# A nanobody against a Drosophila lectin domain

The binder covers a surface of loops, bordered by strands and a short helical stretch, on the ricin B-type lectin domain of Drosophila melanogaster N-acetylgalactosaminyltransferase 6. All structures and outcomes are model predictions, untested by experiment.

Target sequence: AMGALQNVGNQNLCLDTLGRKKHNKMGMYACADNIKTPQRTQFWELSWKRDLRLRRKKECLDVQIWDANAPVWLWDCHSQGGNQYWYYDYRHKQLKHGTEGRRCLELLPFSQEVVANKCDTDNRFQQWNFG

Starting nanobody: EVQLVESGGRLVRTGGSLRLSCAASGDVSSHASMGWFRQAPGKEREVVAEIAKSPDNIWHADFVKGRFTISRDNAKNTVYLQMNSLKPEDTAVYYCAALDYESRKTYKTHWGQGTQVTVSS

A model of the two together, with the target as the first chain:
Amino acid sequence: AMGALQNVGNQNLCLDTLGRKKHNKMGMYACADNIKTPQRTQFWELSWKRDLRLRRKKECLDVQIWDANAPVWLWDCHSQGGNQYWYYDYRHKQLKHGTEGRRCLELLPFSQEVVANKCDTDNRFQQWNFG
Amino acid sequence: EVQLVESGGRLVRTGGSLRLSCAASGDVSSHASMGWFRQAPGKEREVVAEIAKSPDNIWHADFVKGRFTISRDNAKNTVYLQMNSLKPEDTAVYYCAALDYESRKTYKTHWGQGTQVTVSS
Repeated sequence: AMGALQNVGNQNLCLDTLGRKKHNKMGMYACADNIKTPQRTQFWELSWKRDLRLRRKKECLDVQIWDANAPVWLWDCHSQGGNQYWYYDYRHKQLKHGTEGRRCLELLPFSQEVVANKCDTDNRFQQWNFG
Repeated sequence: EVQLVESGGRLVRTGGSLRLSCAASGDVSSHASMGWFRQAPGKEREVVAEIAKSPDNIWHADFVKGRFTISRDNAKNTVYLQMNSLKPEDTAVYYCAALDYESRKTYKTHWGQGTQVTVSS
């Protein structure tokens, strides 16, 4: 799967690097017209190795701690799962972290921080349109 | 109609503590998010802390981390901001906010009237 990750709770916003270099926290930015001119900072590929990487880059979405509201980072892809293992649940539109799928990518609507939190299928801020 | 009423703001010395309260007219757990913002004179309103629908989903801004704690009491229908180790830089009007969905693609933020916190040196 490949494309932008648009937040269902706030559909004007897409997961975006904000132009930050790797080893920095992820953010949210206005969704680009990714059909015509894919925005390099917000265009993602879910690889066959189950990491989520920026298109044509070796930079991967990473969660380094397991606490509530865990920060989500852009990091060097290591292709070894663990902190970089992601699964997209098409039924619930959730991007799930780890092989057990207990944590979901979530937008905090006031701070606009992107975190990994306990999955809740009723929380539209944990739902993402991926395409 | 959502109504939010803040209370507890007052003058306090540097190093002191205050607890702000936000009484909500509706069920505090029904909102997609609730939070505290502040606005100092001549500055833009900024988010201080946020509590999402799930009570475990709590966030605090870095500039207050370790000093301020947001919490929710569903029985009292109230959201709190416990403020410790106050600094003059914390002087601001503090606002409670609640976020609800307005439509399939939009949301609405409801604001309280604010409560003044003043921290003297």

Numbering is sequential along each chain, and residues belong to the binder unless marked as the target's. Target F110 lies against framework residues F37 and V47 and side chains from all three CDR loops, while target R124 and F125 meet CDR3. Each variant is made from, and compared with, the best design so far, called the working design.

## The CDR loops and the target helix

In I58->K + Y101->I, the original isoleucine hydrogen-bonds through its backbone to target N69, and the tyrosine rests against target R124 and F125. Predicted affinity after these edits stands above that of the start, and the variant becomes the working design. K58 keeps the backbone bond, while I101 has no stable partner. The contacts do not explain the gain, and neither edit can be credited alone.

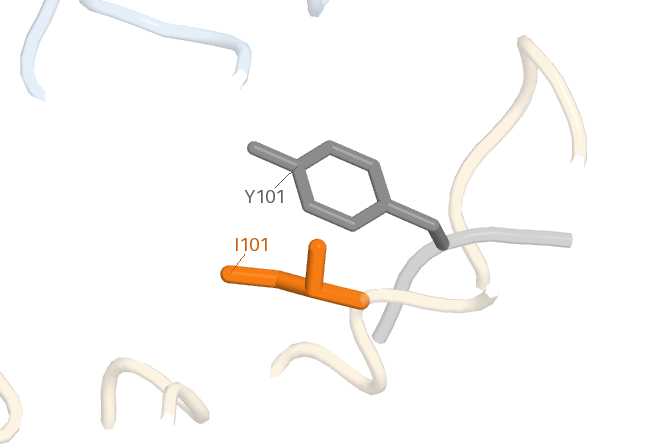
Y101->I, with the old side chain gray and the new one orange; target residues, blue in close-ups, are too distant to appear here. In every panel, a dashed line is a polar contact in that particular model; the text follows the consensus of the predictions, so the two can differ.

H31->K + S103->W replaces a CDR1 histidine with no lasting target contact and a CDR3 serine that grazes target R124. Under this pair, modelled binding is worse. Neither new side chain gains a partner, but R104 now lies against target R124. Repulsion between the arginines may contribute to the loss.

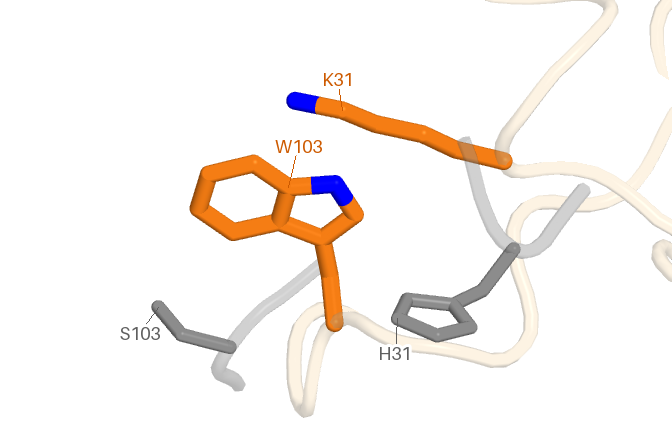
The side chains exchanged in H31->K + S103->W.

R104->Q changes an arginine whose backbone hydrogen-bonds to target R124. Were the binder to take it on, the predicted result would probably be a loss of binding. Q104 keeps that bond and adds another from its backbone to target Q11, so the contacts offer no clear cause.

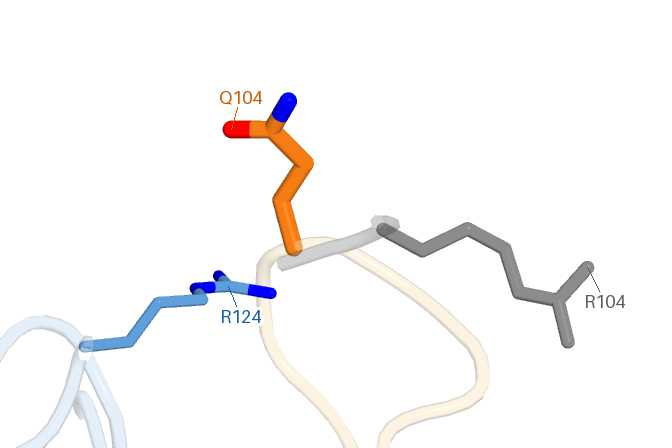
R104->Q beside target R124.

H31->I + Y107->E alters the histidine together with a CDR3 tyrosine that, in the working design, only brushes target G9. Computed affinity after the pair stands about level with that of the working design, which is retained. I31 finds no partner, whereas E107 forms a salt bridge with target R124 and leans on target F125. The edits may be neutral or may offset each other.

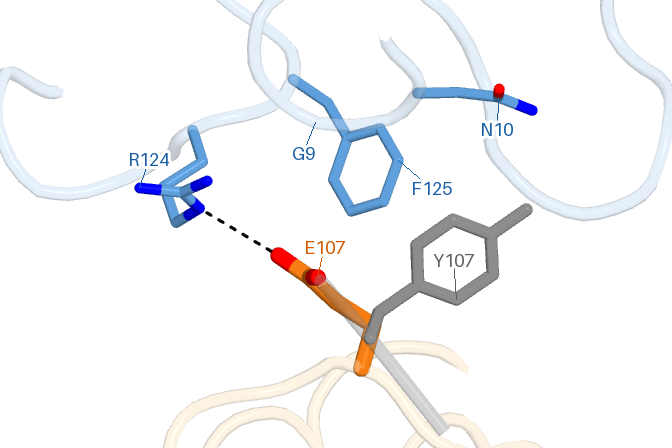
Y107->E with target G9, N10, R124 and F125.

H31->I alone replaces the unengaged histidine and leaves Y107 in place. Under this edit, predicted binding is worse. I31 again makes no stable contact, leaving the cause unclear, but the comparison suggests that E107 compensates for it in the paired variant.

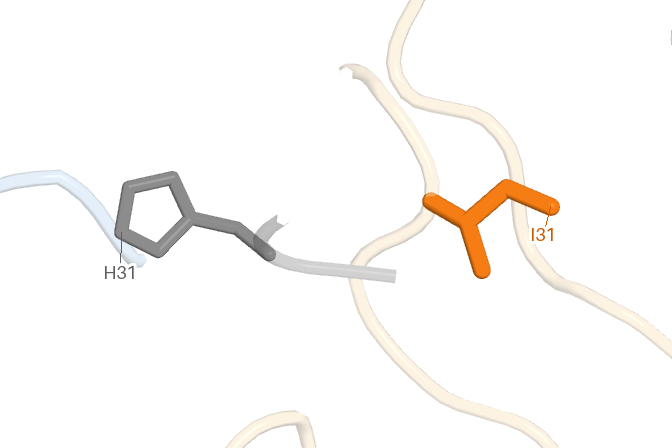
H31->I, with no target residue near enough to draw.

## Target F110 and the surrounding rim

T109->I changes a CDR3 threonine that sits against target F110. Adopting it would be expected to weaken binding. Isoleucine touches the same ring, so its greater bulk or missing hydroxyl may suit this closely surrounded spot less well.

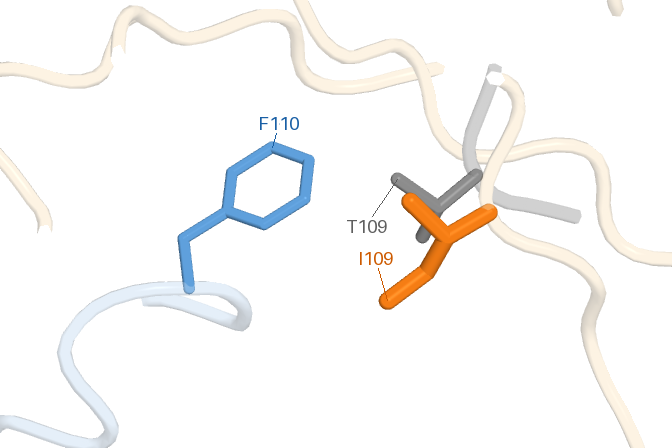
T109->I beside target F110.

H31->L puts another aliphatic side chain in place of the histidine that lacks a target partner. Modelled affinity afterwards stands below that of the working design. L31 is equally unengaged. Since isoleucine also fares poorly, histidine may help to shape CDR1.

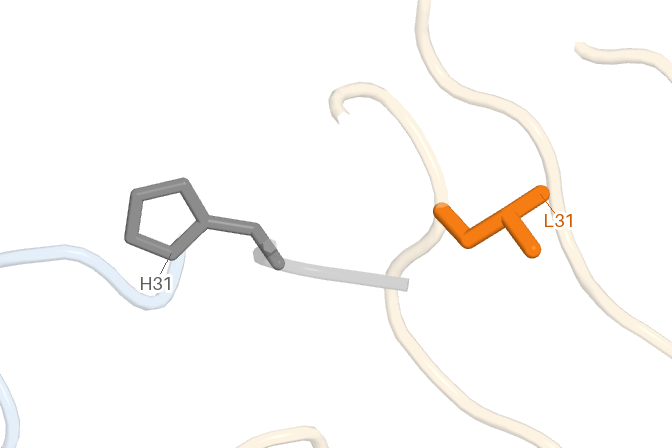
The side chains exchanged in H31->L.

E102->I + Y107->L replaces residues that lightly touch target R124 and G9, respectively. Under these edits, predicted binding is essentially unaffected, and neither is kept. I102 has no steady partner, while L107 settles against target N10 and F125. Any benefit from that packing may be small or cancelled by the loss of glutamate.

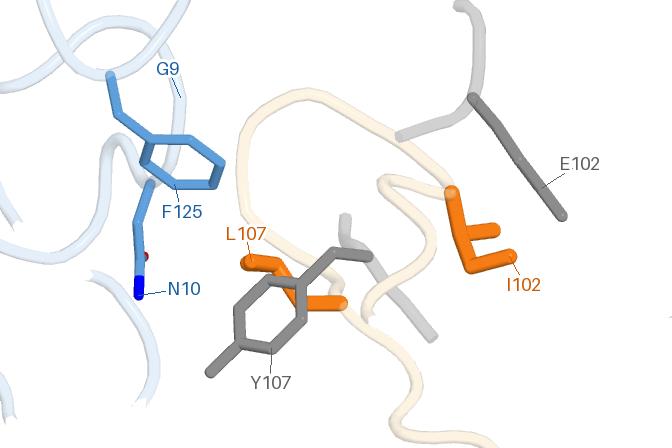
E102->I + Y107->L with target G9, N10 and F125.

R104->P places a backbone-constraining residue where arginine's main chain bonds to target R124. Were the binder to take it on, the model would show no real change in binding, and R104 stays. The P104 backbone bonds to target Q11 instead, suggesting that this position's link to target R124 is dispensable.

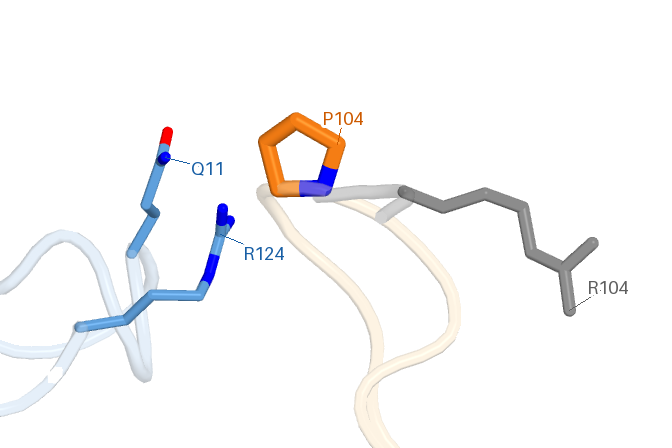
R104->P with target Q11 and R124.

R104->A trims the same arginine, with its backbone bond to target R124, to a methyl side chain. Predicted affinity after the edit probably stands below that of the working design. A104 loses the bond and rests on target Q11. Because proline loses it harmlessly and glutamine keeps it without benefit, that bond does not explain the series.

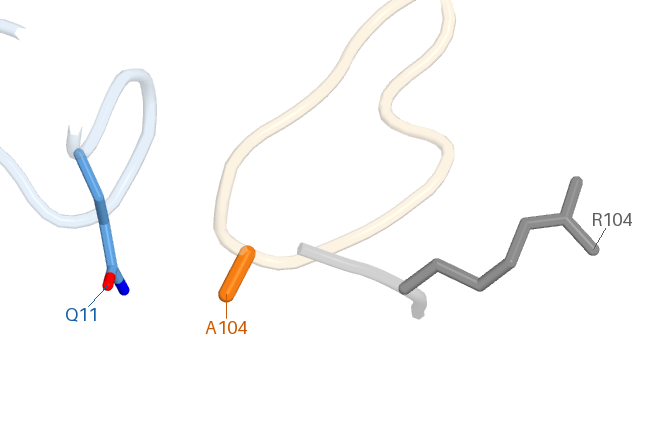
R104->A beside target Q11.

## The patch around target F110 and S111

G35->E adds a charged side chain at a CDR1 glycine in marginal contact with target F110. Under this edit, computed binding is far worse. The binder can no longer be placed reliably, so its contacts are unknown. Glutamate plausibly crowds the interface and buries a charge.

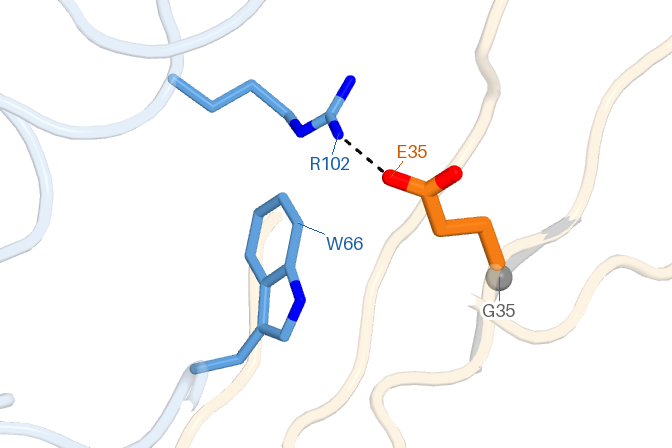
G35->E with target W66 and R102.

W59->Y exchanges a CDR2 tryptophan that covers target L108, S111 and E113. Taking it on would leave predicted binding about the same, and W59 is retained. In a shifted pose, tyrosine covers those residues and target N69, while K58 loses its backbone bond. Either aromatic ring appears able to serve this patch.

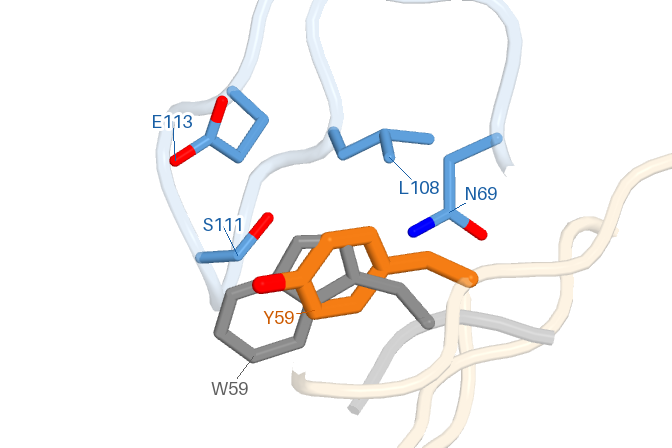
W59->Y with target N69, L108, S111 and E113.

G35->W puts a large aromatic group at the glycine that skims target F110. Modelled affinity after the edit stands far below that of the working design. Again no dependable pose emerges. With both charged and neutral replacements failing, lack of room is the likelier shared cause.

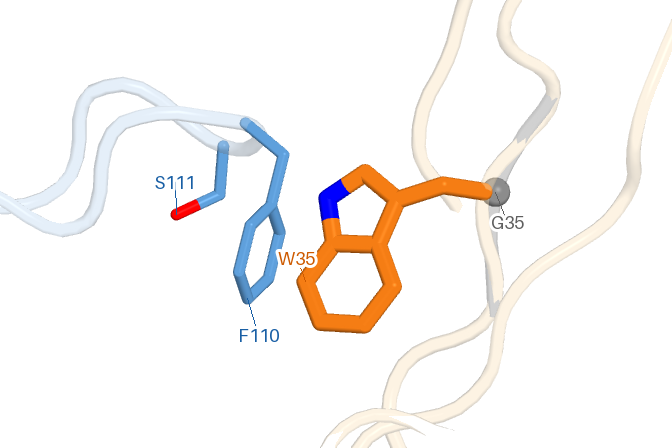
G35->W with target F110 and S111.

## The CDR3 edge and the CDR2 face

Y107->G removes the side chain that brushes target G9. Under this edit, predicted binding is better, and G107 joins the working design. Glycine only grazes target R124, so new contacts do not account for the gain. Shedding a bulky, little-used ring may let CDR3 settle, which fits the apparent benefit of glutamate here; leucine's effect remains obscured by its companion edit.

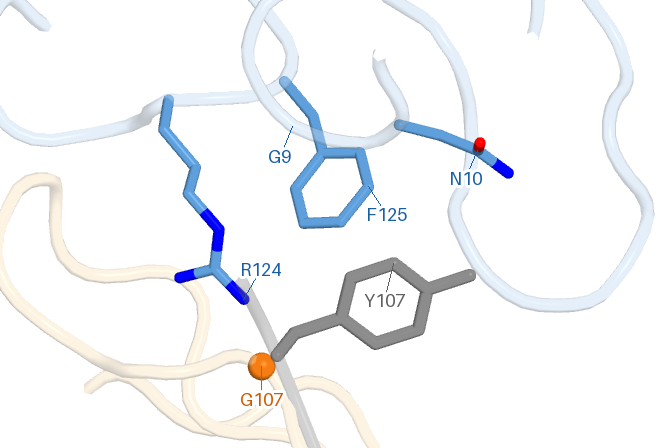
Y107->G with target G9, N10, R124 and F125.

D56->K reverses the charge of a CDR2 residue in faint contact with target A68. Its expected result is a slight improvement in binding, and it is carried forward. K56 touches target A68 just as faintly. A longer-range electrostatic effect is possible, though no direct contact shows one.

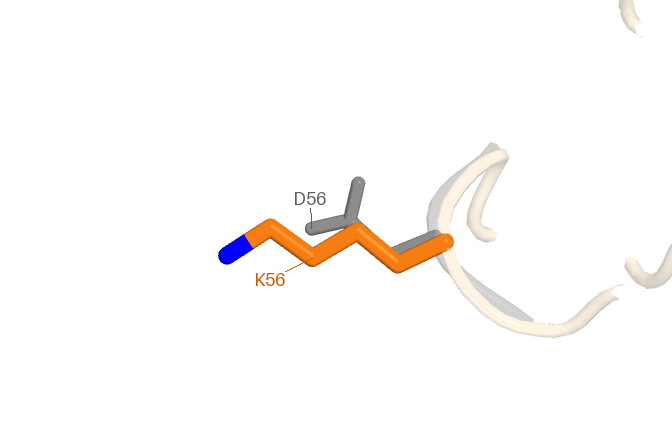
The side chains exchanged in D56->K.

N57->S shortens an asparagine that hydrogen-bonds to target N117. Computed affinity after the edit stands below that of the working design. Serine loses the bond and only skims target A68, N69 and N117, probably because its hydroxyl cannot reach as far as the amide.

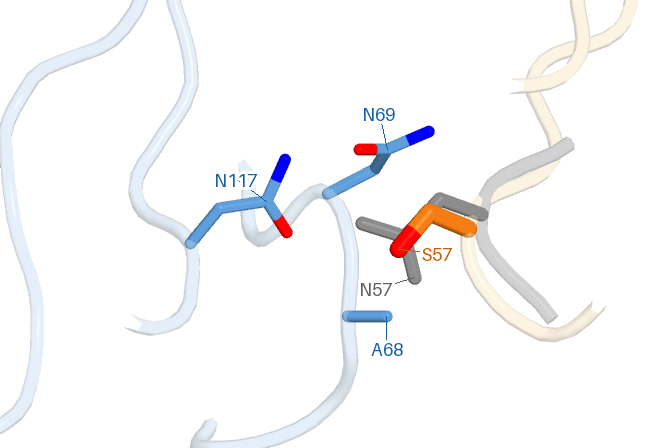
N57->S with target A68, N69 and N117.

E50->N replaces a glutamate that lies along target L108, P109 and F110 and hydrogen-bonds to the backbone of target F110 and S111, as well as to that serine's side chain. Under this edit, predicted binding is far worse. The model finds no trustworthy arrangement of the complex. A shorter, neutral amide presumably cannot reproduce the carboxylate's network.

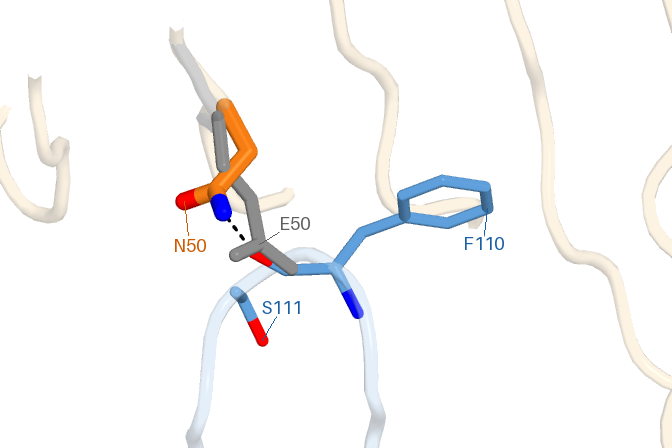
E50->N with target F110 and S111.

## The whole interface

The best design carries D56->K + I58->K + Y101->I + Y107->G and is predicted to bind far better than the start, with a confidently modelled interface.

Its sequence: EVQLVESGGRLVRTGGSLRLSCAASGDVSSHASMGWFRQAPGKEREVVAEIAKSPKNKWHADFVKGRFTISRDNAKNTVYLQMNSLKPEDTAVYYCAALDIESRKTGKTHWGQGTQVTVSS

Here the backbone from D100 to E102 hydrogen-bonds to target R124, and I101 now lies against target N123 and F125. S103 bonds to target D122, and K53 forms a salt bridge with target D120.

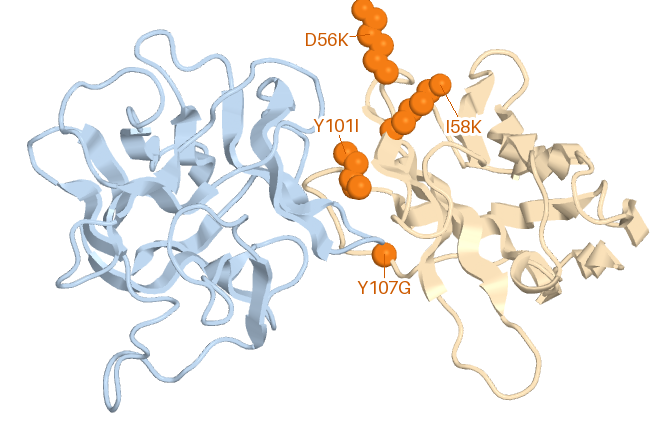
The final complex, with the target pale blue, the binder pale orange and side chains that differ from the start as orange spheres.

The predictions favor a close enclosure of target F110 by F37, V47, A97, L99 and T109, with glycine leaving room at position 35. They favor glutamate at 50 to bond with the loop at target F110 and S111, asparagine at 57 to reach target N117, and an aromatic ring at 59. Toward the rim, they prefer histidine at 31, glycine at 107, K58 together with I101 and, slightly, lysine at 56. They disfavor bulk at 35, shorter polar residues at 50 and 57, isoleucine at 109 and aliphatic replacements at 31.